Target, a DUF2591 domain-containing protein from Rhizobium: MNIVDVIKDLNSANEGTRVLDEQLAQLLGWARRTKSLSDVSKGEKKAKEPWHSGDSPDPRKVPFYTSNLGHAFQFAEELCPRARLGSSWEDRRGSARINDDRYVQAATPQIALCIAALMTAMRGGLFSQPSS

Starting binder, a 122-residue nanobody (VHH): QVQLQESGGGLVQAGGSLRLSCAVSGSISNIFSTDWYRQAPGKQRELVASLMILGFTDYADSVKGRFTITRDNAKNTVYLQMNSLKPEDTAVYYCHAGNLRNPGSFNLDNYWGQGTQVTVSS

Predicted starting complex, target first:
Amino acid sequence: MNIVDVIKDLNSANEGTRVLDEQLAQLLGWARRTKSLSDVSKGEKKAKEPWHSGDSPDPRKVPFYTSNLGHAFQFAEELCPRARLGSSWEDRRGSARINDDRYVQAATPQIALCIAALMTAMRGGLFSQPSS
Amino acid sequence: QVQLQESGGGLVQAGGSLRLSCAVSGSISNIFSTDWYRQAPGKQRELVASLMILGFTDYADSVKGRFTITRDNAKNTVYLQMNSLKPEDTAVYYCHAGNLRNPGSFNLDNYWGQGTQVTVSS
């Protein structure tokens, strides 16, 4: 999964999708869980593909980042902690701004906010390289 | 690997214009930004203009309204149009690219050109 391609896909999307939500979750460290012995012992033909966040073993549902505004704000807050965040509708399109960055526009406020968060995080990566 | 070659520098009188070019080649599919930096003698290198994916741009306050960064995707070339040039714009101008190190990573590798001299006489 390529962050540049995810940003482009978000920009071209007309609405939120679970595929986009899952891609955004993976960027935050979410991972699919492999089939467990418990799933097999229940007689299931195919293991569920539950997600988990970070190092937690607990299964979790990927938030609806691209279709729920509250979830989009969660994405932006996790990716850009302490940032000033704003999102709105403008003439049938979504608009978002993080800190003093330029406005981002997309099909919906949720998508615009997700794009803005990714753009801000990428710019931060240019100047904030971890050692080691 | 990304390779960057600047051109278009030179001597120009104050109030004049120049257009710098940066030809980008190599493994360019994951470039997040292509940027112009400048370094005047005795000063630190500073960001002048940035062109990011989706056409997003950013400019140093000292050049806003005078400089414009654009891209020709067919030629893989980024331009810096510099208008209303001032003696304080005199510097070596460097092209820079930020390229994704790995898929799914926010880490970027930095690539630099050799630089092109711009001299603005009063």

The site is a largely helical surface where the target's N-terminal residues, including I3, V4 and I7, adjoin L118, M119, M122 and R123. The nanobody engages it with all three complementarity-determining regions (CDRs). Residues are numbered sequentially along each chain, without an antibody numbering scheme.

All structures and binding changes described here come from a model's predictions, and none is measured. Each step edits the incumbent, the best binder so far, and is compared with it.

## Step 1: N30->S

Binder N30, in CDR1, hydrogen-bonds to target N2. Replacing it with serine is predicted to be advantageous, and the variant becomes the incumbent. S30 makes the same hydrogen bond, so a smaller polar side chain appears sufficient here, although the contacts do not explain the gain.

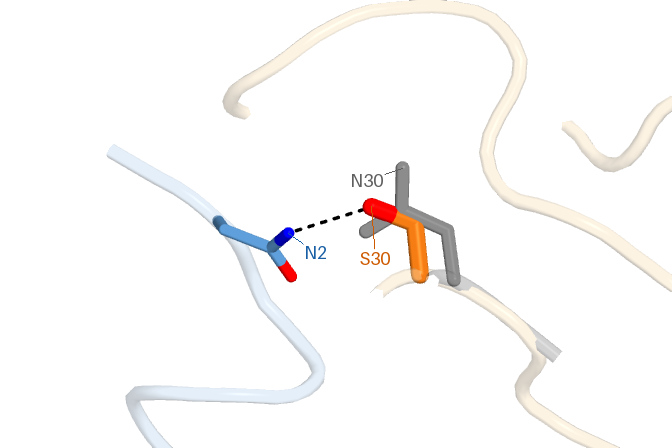
N30->S beside target N2, with the old side chain in gray, the new one in orange and the target in blue. Throughout, dashed lines are the polar contacts of just the one model drawn; the text follows the consensus of the predictions, so the two can differ.

## Step 2: G98->L

G98, in the binder's CDR3, only grazes target L126. With leucine here, computed binding goes down, and the edit is dropped. L98 packs on L126, but binder L108 loses that same partner and binder L47 loses target F127. The added side chain may displace existing packing more than it supplements it.

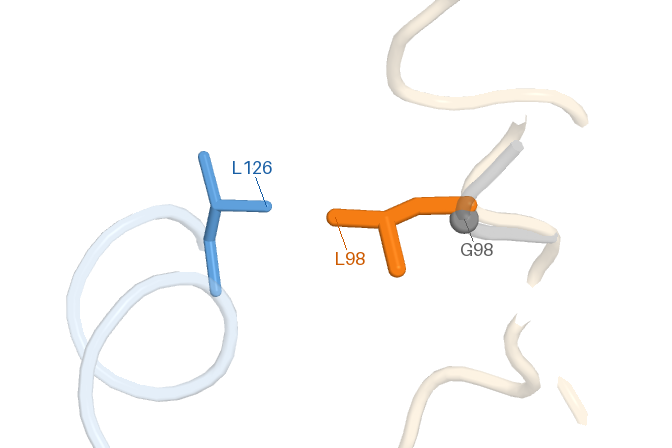
G98->L with target L126.

## Step 3: L54->T/L100->F/G104->I

Binder L54, in CDR2, lies against target I7, K8 and N11. In CDR3, L100 packs on target N2, V4 and M122, and G104 forms a backbone-to-backbone hydrogen bond with target M1. The triple variant scores far below the incumbent and is discarded. The model cannot place it with confidence, so there are no new contacts to interpret, and the loss cannot be assigned to any one edit.

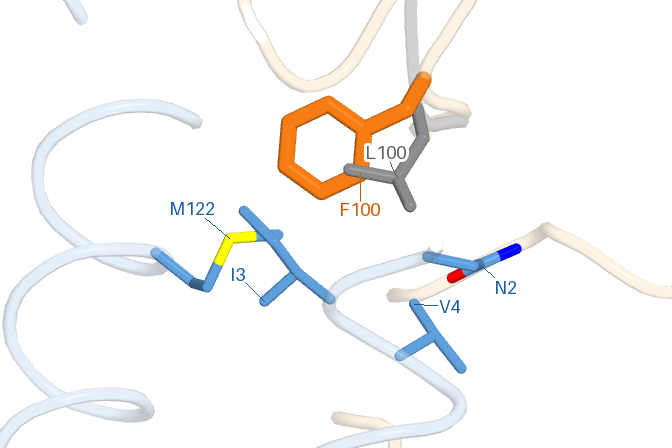
L100->F near target N2, I3, V4 and M122, with the variant superposed on the earlier design's pose.

## Step 4: S33->P/D58->E/P103->L

Binder S33 (CDR1) and P103 (CDR3) lightly touch target L126 and M1, respectively, while D58 (CDR2) forms a salt bridge with target R123. The combination is strongly disfavored by the calculation, and the incumbent stands. No reliable pose emerges. Introducing one proline and removing another could reshape two loops, and glutamate lengthens the reach of the charge, but these effects are not separated.

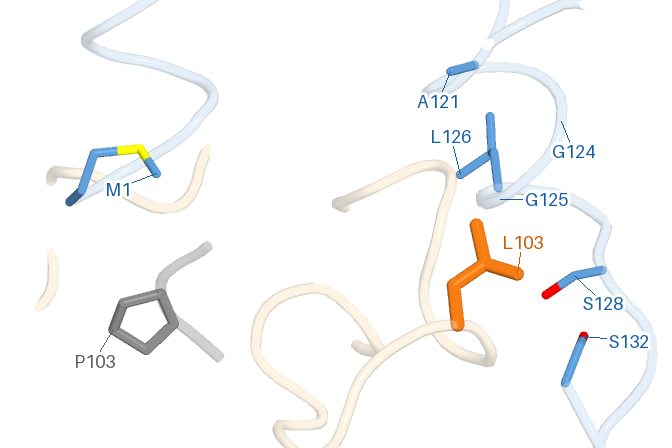
P103->L superposed on the earlier design's pose, with target residues including M1, A121, G125 and L126.

## Step 5: S105->P

Binder S105, in CDR3, makes marginal contact with target I3. Proline at this position is predicted to be highly damaging and is not kept. P105 just reaches target L27, while its neighbor, binder F106, loses its packing on target I3 and M122. Proline restricts the backbone and removes an amide hydrogen, which may prevent the loop from seating the aromatic ring properly.

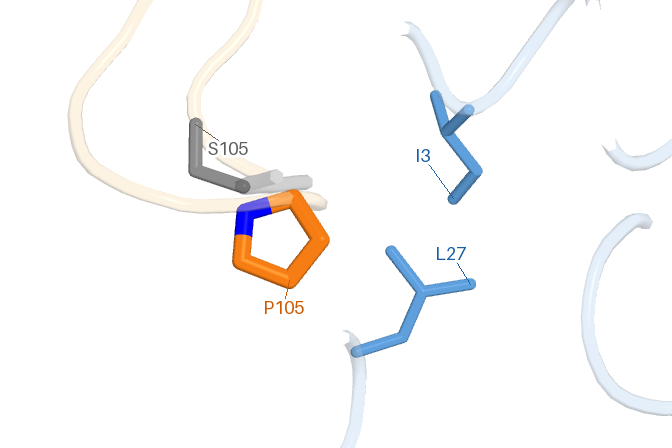
S105->P with target I3 and L27.

## Step 6: P103->I

This step changes only binder P103, which brushes target M1. The isoleucine variant is predicted to bind far more weakly and is set aside. Its position on the target is uncertain. Since proline contributes so little direct contact, its value probably lies in shaping CDR3, which would also be consistent with step 4.

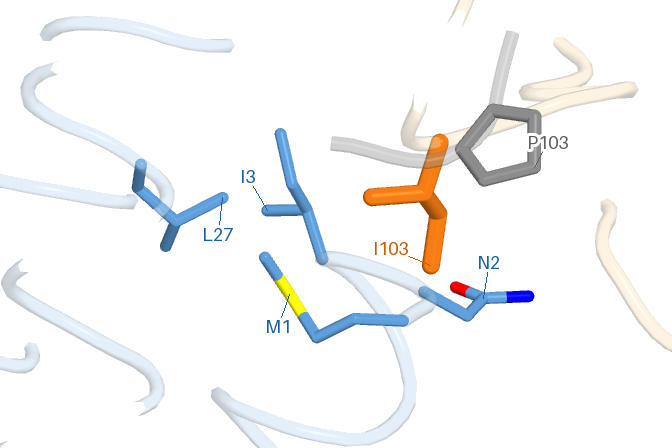
P103->I near target M1, N2, I3 and L27, with the variant superposed on the earlier design's pose.

## Step 7: I31->V/L100->Q/G104->L

Binder I31, in CDR1, grazes target V4. L100 rests on target N2, V4 and M122, and G104 hydrogen-bonds through its backbone to target M1. Computed binding goes up, and all three edits pass into the new incumbent.

V31 still only grazes V4. Q100 packs on target N2 and I3 and hydrogen-bonds to the backbone of I3 and V4, while L104 packs on M1 in place of the former hydrogen bond. Backbone groups at the start of a helix often lack partners, so a glutamine amide plausibly suits this spot, though no edit can be credited alone. Positions 100 and 104 evidently can change, despite step 3.

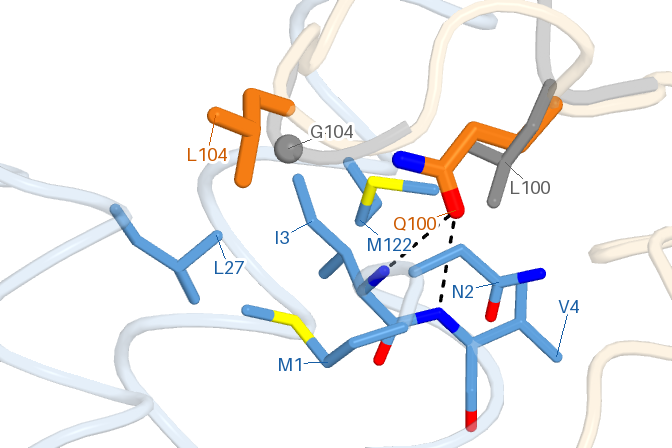
L100->Q/G104->L with target M1, N2, I3, V4, L27 and M122.

## Step 8: F106->E

Binder F106, in CDR3, sits among target I3, L79, L118, A121 and M122. The glutamate variant scores far below the incumbent and is rejected. E106 finds no stable contact, the binder shifts, and its Q100 loses the hydrogen bonds to the target backbone. A carboxylate is costly to bury among nonpolar side chains, and the wider disruption suggests that the phenyl ring anchors the loop.

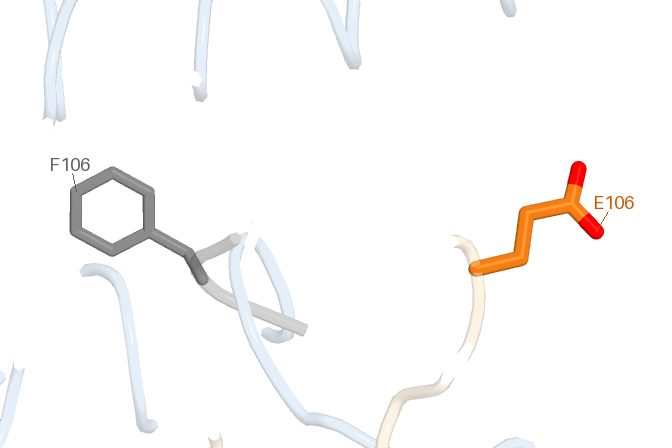
F106->E, with the old binder superposed on the new pose and no target residue near enough to be drawn.

## Step 9: M52->E

Binder M52, in CDR2, packs against target R123. The change to glutamate is favored by the calculation and is carried forward. E52 packs on target M119 and R123 and forms a salt bridge with R123, which binder D58 relinquishes. Glutamate probably fits because its methylene groups preserve packing while its tip complements the arginine's charge.

Other contacts rearrange and may contribute. Binder Y37 and H96 replace L47 against target F127, binder L108 gains a backbone-to-backbone hydrogen bond with target G125, and binder F56 stops packing on target R102.

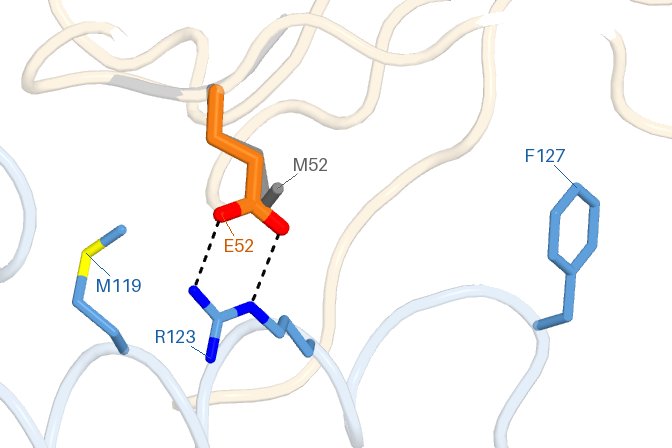
M52->E with target M119, R123 and F127.

## Step 10: G98->Q

Binder G98 remains in slight contact with target L126. With glutamine here, the design is predicted to bind more weakly, so glycine stays. Q98 has no persistent target partner. Binder Y37 and H96 lose target F127, and binder L108 loses its hydrogen bond to target G125. A polar and a nonpolar side chain now both disturb this region, suggesting limited room or a backbone shape that needs glycine.

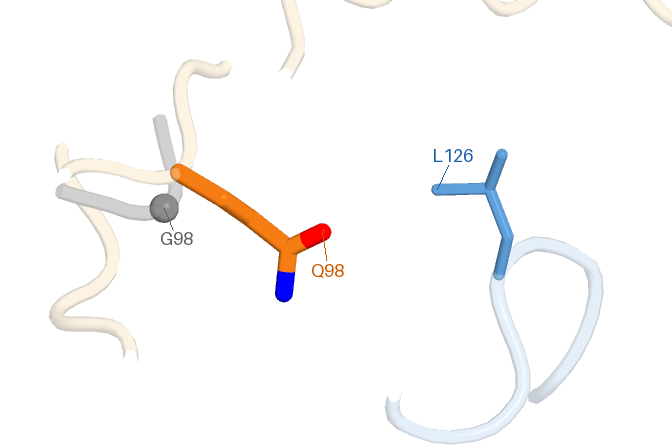
G98->Q with target L126.

## Step 11: G98->P/L104->F/L108->I

In the binder's CDR3, G98 grazes target L126, L104 packs on target M1, and L108 lies on target M122, G125 and L126 while hydrogen-bonding to the G125 backbone. Together the edits are predicted to be damaging, and none is retained.

F104 reaches target Q23, Q26 and L27 as well as M1, and CDR2 gains some packing. However, P98 makes no steady contact, I108 barely reaches target M122 and Q129, binder Y37 and H96 leave target F127, and binder Q100 loses its bond to target V4. These losses may outweigh the added packing, but the effect of F104 alone is unknown.

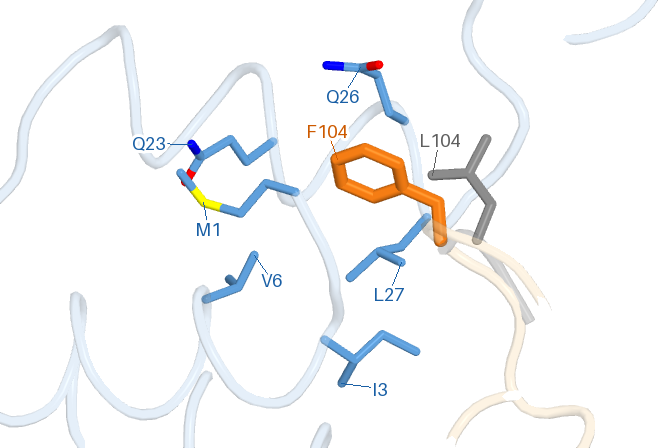
L104->F with target M1, I3, V6, Q23, Q26 and L27.

## Step 12: E52->D/F56->L/N107->Y

Binder E52 packs on target M119 and R123 and pairs with the arginine's charge. F56, also in CDR2, covers target V104 and M119, and N107, in CDR3, skims target G125. This variant scores below the incumbent, which is unchanged.

D52 keeps the salt bridge and M119 contact but no longer packs on R123. L56 only brushes target Y103 and V104, and Y107 packs on target Q129. Binder L54 replaces I53 against M119, and binder S30 regains a hydrogen bond to target N2. The smaller CDR2 side chains may cover the surface less well, although the tyrosine could share responsibility.

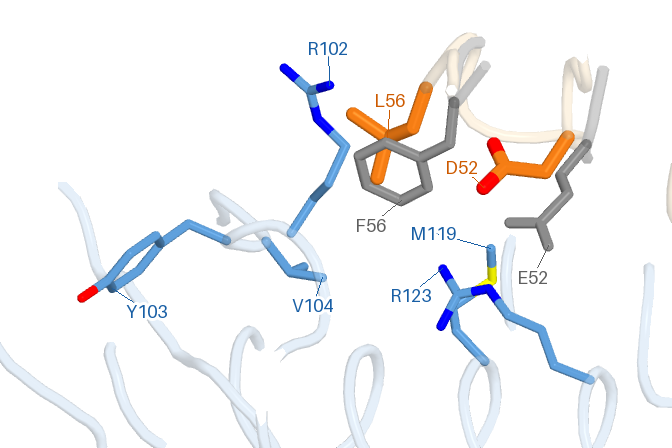
E52->D/F56->L with target R102, Y103, V104, M119 and R123.

## Step 13: S30->D/F32->L/L108->F

In the incumbent's CDR1, S30 lies loosely against target N2 and V4, and F32 packs on target M119, M122 and R123. Binder L108 contacts target M122, G125 and L126. Computed binding goes down sharply, and the edits are discarded.

D30 hydrogen-bonds to N2, while L32 packs on V4 and M122 but misses M119 and R123. F108 keeps the leucine's packing partners without its backbone bond to G125. Despite new packing by binder F56 and L104, binder E52 stops packing on R123, H96 loses target F127, and Q100 loses its bond to V4. Removing the central ring at position 32 is a plausible cause, but it is not tested alone.

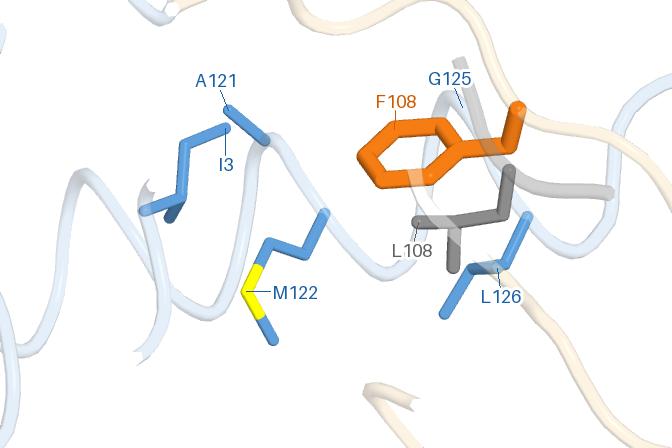
L108->F with target I3, A121, M122, G125 and L126.

## Step 14: E52->Q/I53->R/P103->L

Binder E52 forms the salt bridge with target R123, I53 packs on target V4, I7 and M119, and P103 lightly touches target M1, N2, I3 and L27. The set is heavily disfavored by the calculation and is not adopted. The model gives no dependable pose. Any of the edits could be responsible, since they neutralize the salt-bridge partner, put a charge on a nonpolar patch and remove the proline examined in step 6.

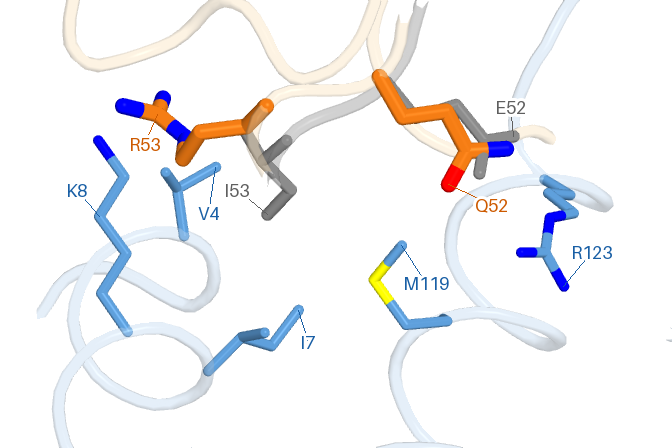
E52->Q/I53->R near target V4, I7, K8, M119 and R123, with the variant superposed on the earlier design's pose.

## Step 15: L108->T

Binder L108 combines packing on target M122, G125 and L126 with a backbone hydrogen bond to G125. The threonine variant is predicted to bind more weakly, and leucine is kept. T108 preserves that bond, adds another to the G125 backbone and still packs on G125 and L126, but it no longer reaches M122. The extra polar contact apparently does not make up for the lost nonpolar packing.

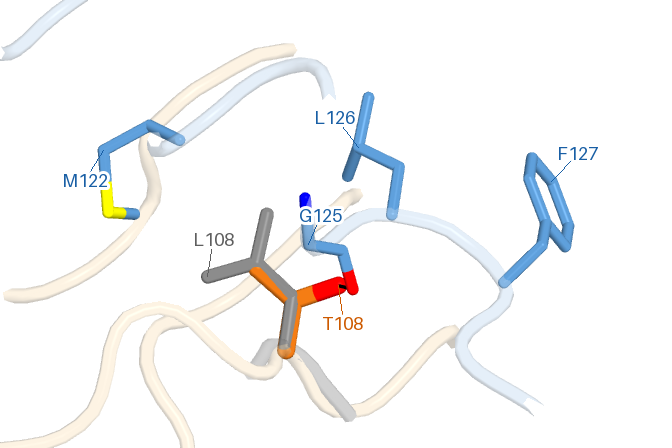
L108->T with target M122, G125, L126 and F127.

## Step 16: L108->I

The same binder leucine, resting on target M122, G125 and L126, is exchanged for its isomer. The variant scores below the incumbent and is dropped. I108 keeps these packing partners but loses the backbone bond to G125, and a hydrogen bond gained between binder S30 and target N2 does not compensate. Of the residues tried at position 108, only leucine provides both M122 packing and the G125 bond, which may explain the preference.

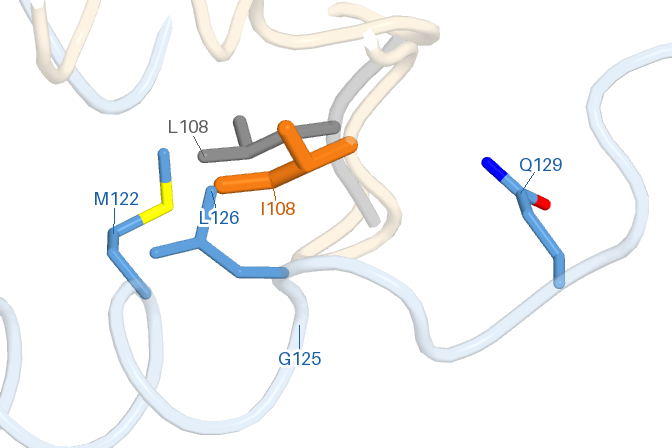
L108->I with target M122, G125, L126 and Q129.

## The final design and the target's preferences

The best design is the one from step 9, carrying N30->S/I31->V/M52->E/L100->Q/G104->L. It scores far above the starting nanobody, and its interface is predicted with confidence.

Final sequence: QVQLQESGGGLVQAGGSLRLSCAVSGSISSVFSTDWYRQAPGKQRELVASLEILGFTDYADSVKGRFTITRDNAKNTVYLQMNSLKPEDTAVYYCHAGNQRNPLSFNLDNYWGQGTQVTVSS

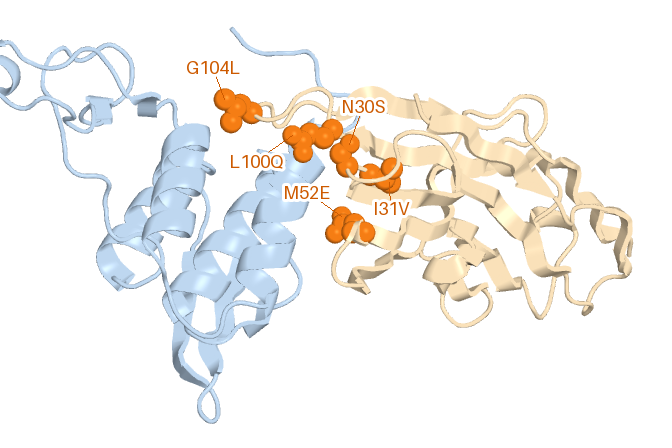
The final complex, with the target in pale blue, the binder in pale orange and side chains that differ from the start as orange spheres.

The predictions favor a nonpolar core with a few well-placed polar groups. Binder F106 occupies the hydrophobic patch formed by target I3, L27, L79, L118, A121 and M122, and binder L108 joins packing on M122 and L126 to a backbone bond with G125. At binder position 52, glutamate supplies both charge and packing for target R123. Serine is preferred to asparagine at position 30.

Other features have support only from contacts and grouped edits. Binder F32, I53, L54 and F56 provide aromatic and aliphatic cover across target V4, I7, V104, M119 and M122. Binder Q100 offers an amide to the backbone of target I3 and V4, and L104 rests on target M1. Binder Y37, H96, N110 and W112 surround target F127.

The calculations also favor preserving the residues that appear to shape CDR3, namely G98, P103 and S105, although they scarcely touch the target. They argue against a side chain at 98, replacing the proline at 103, introducing one at 105, a negative charge at 106, and beta-branched residues at 108.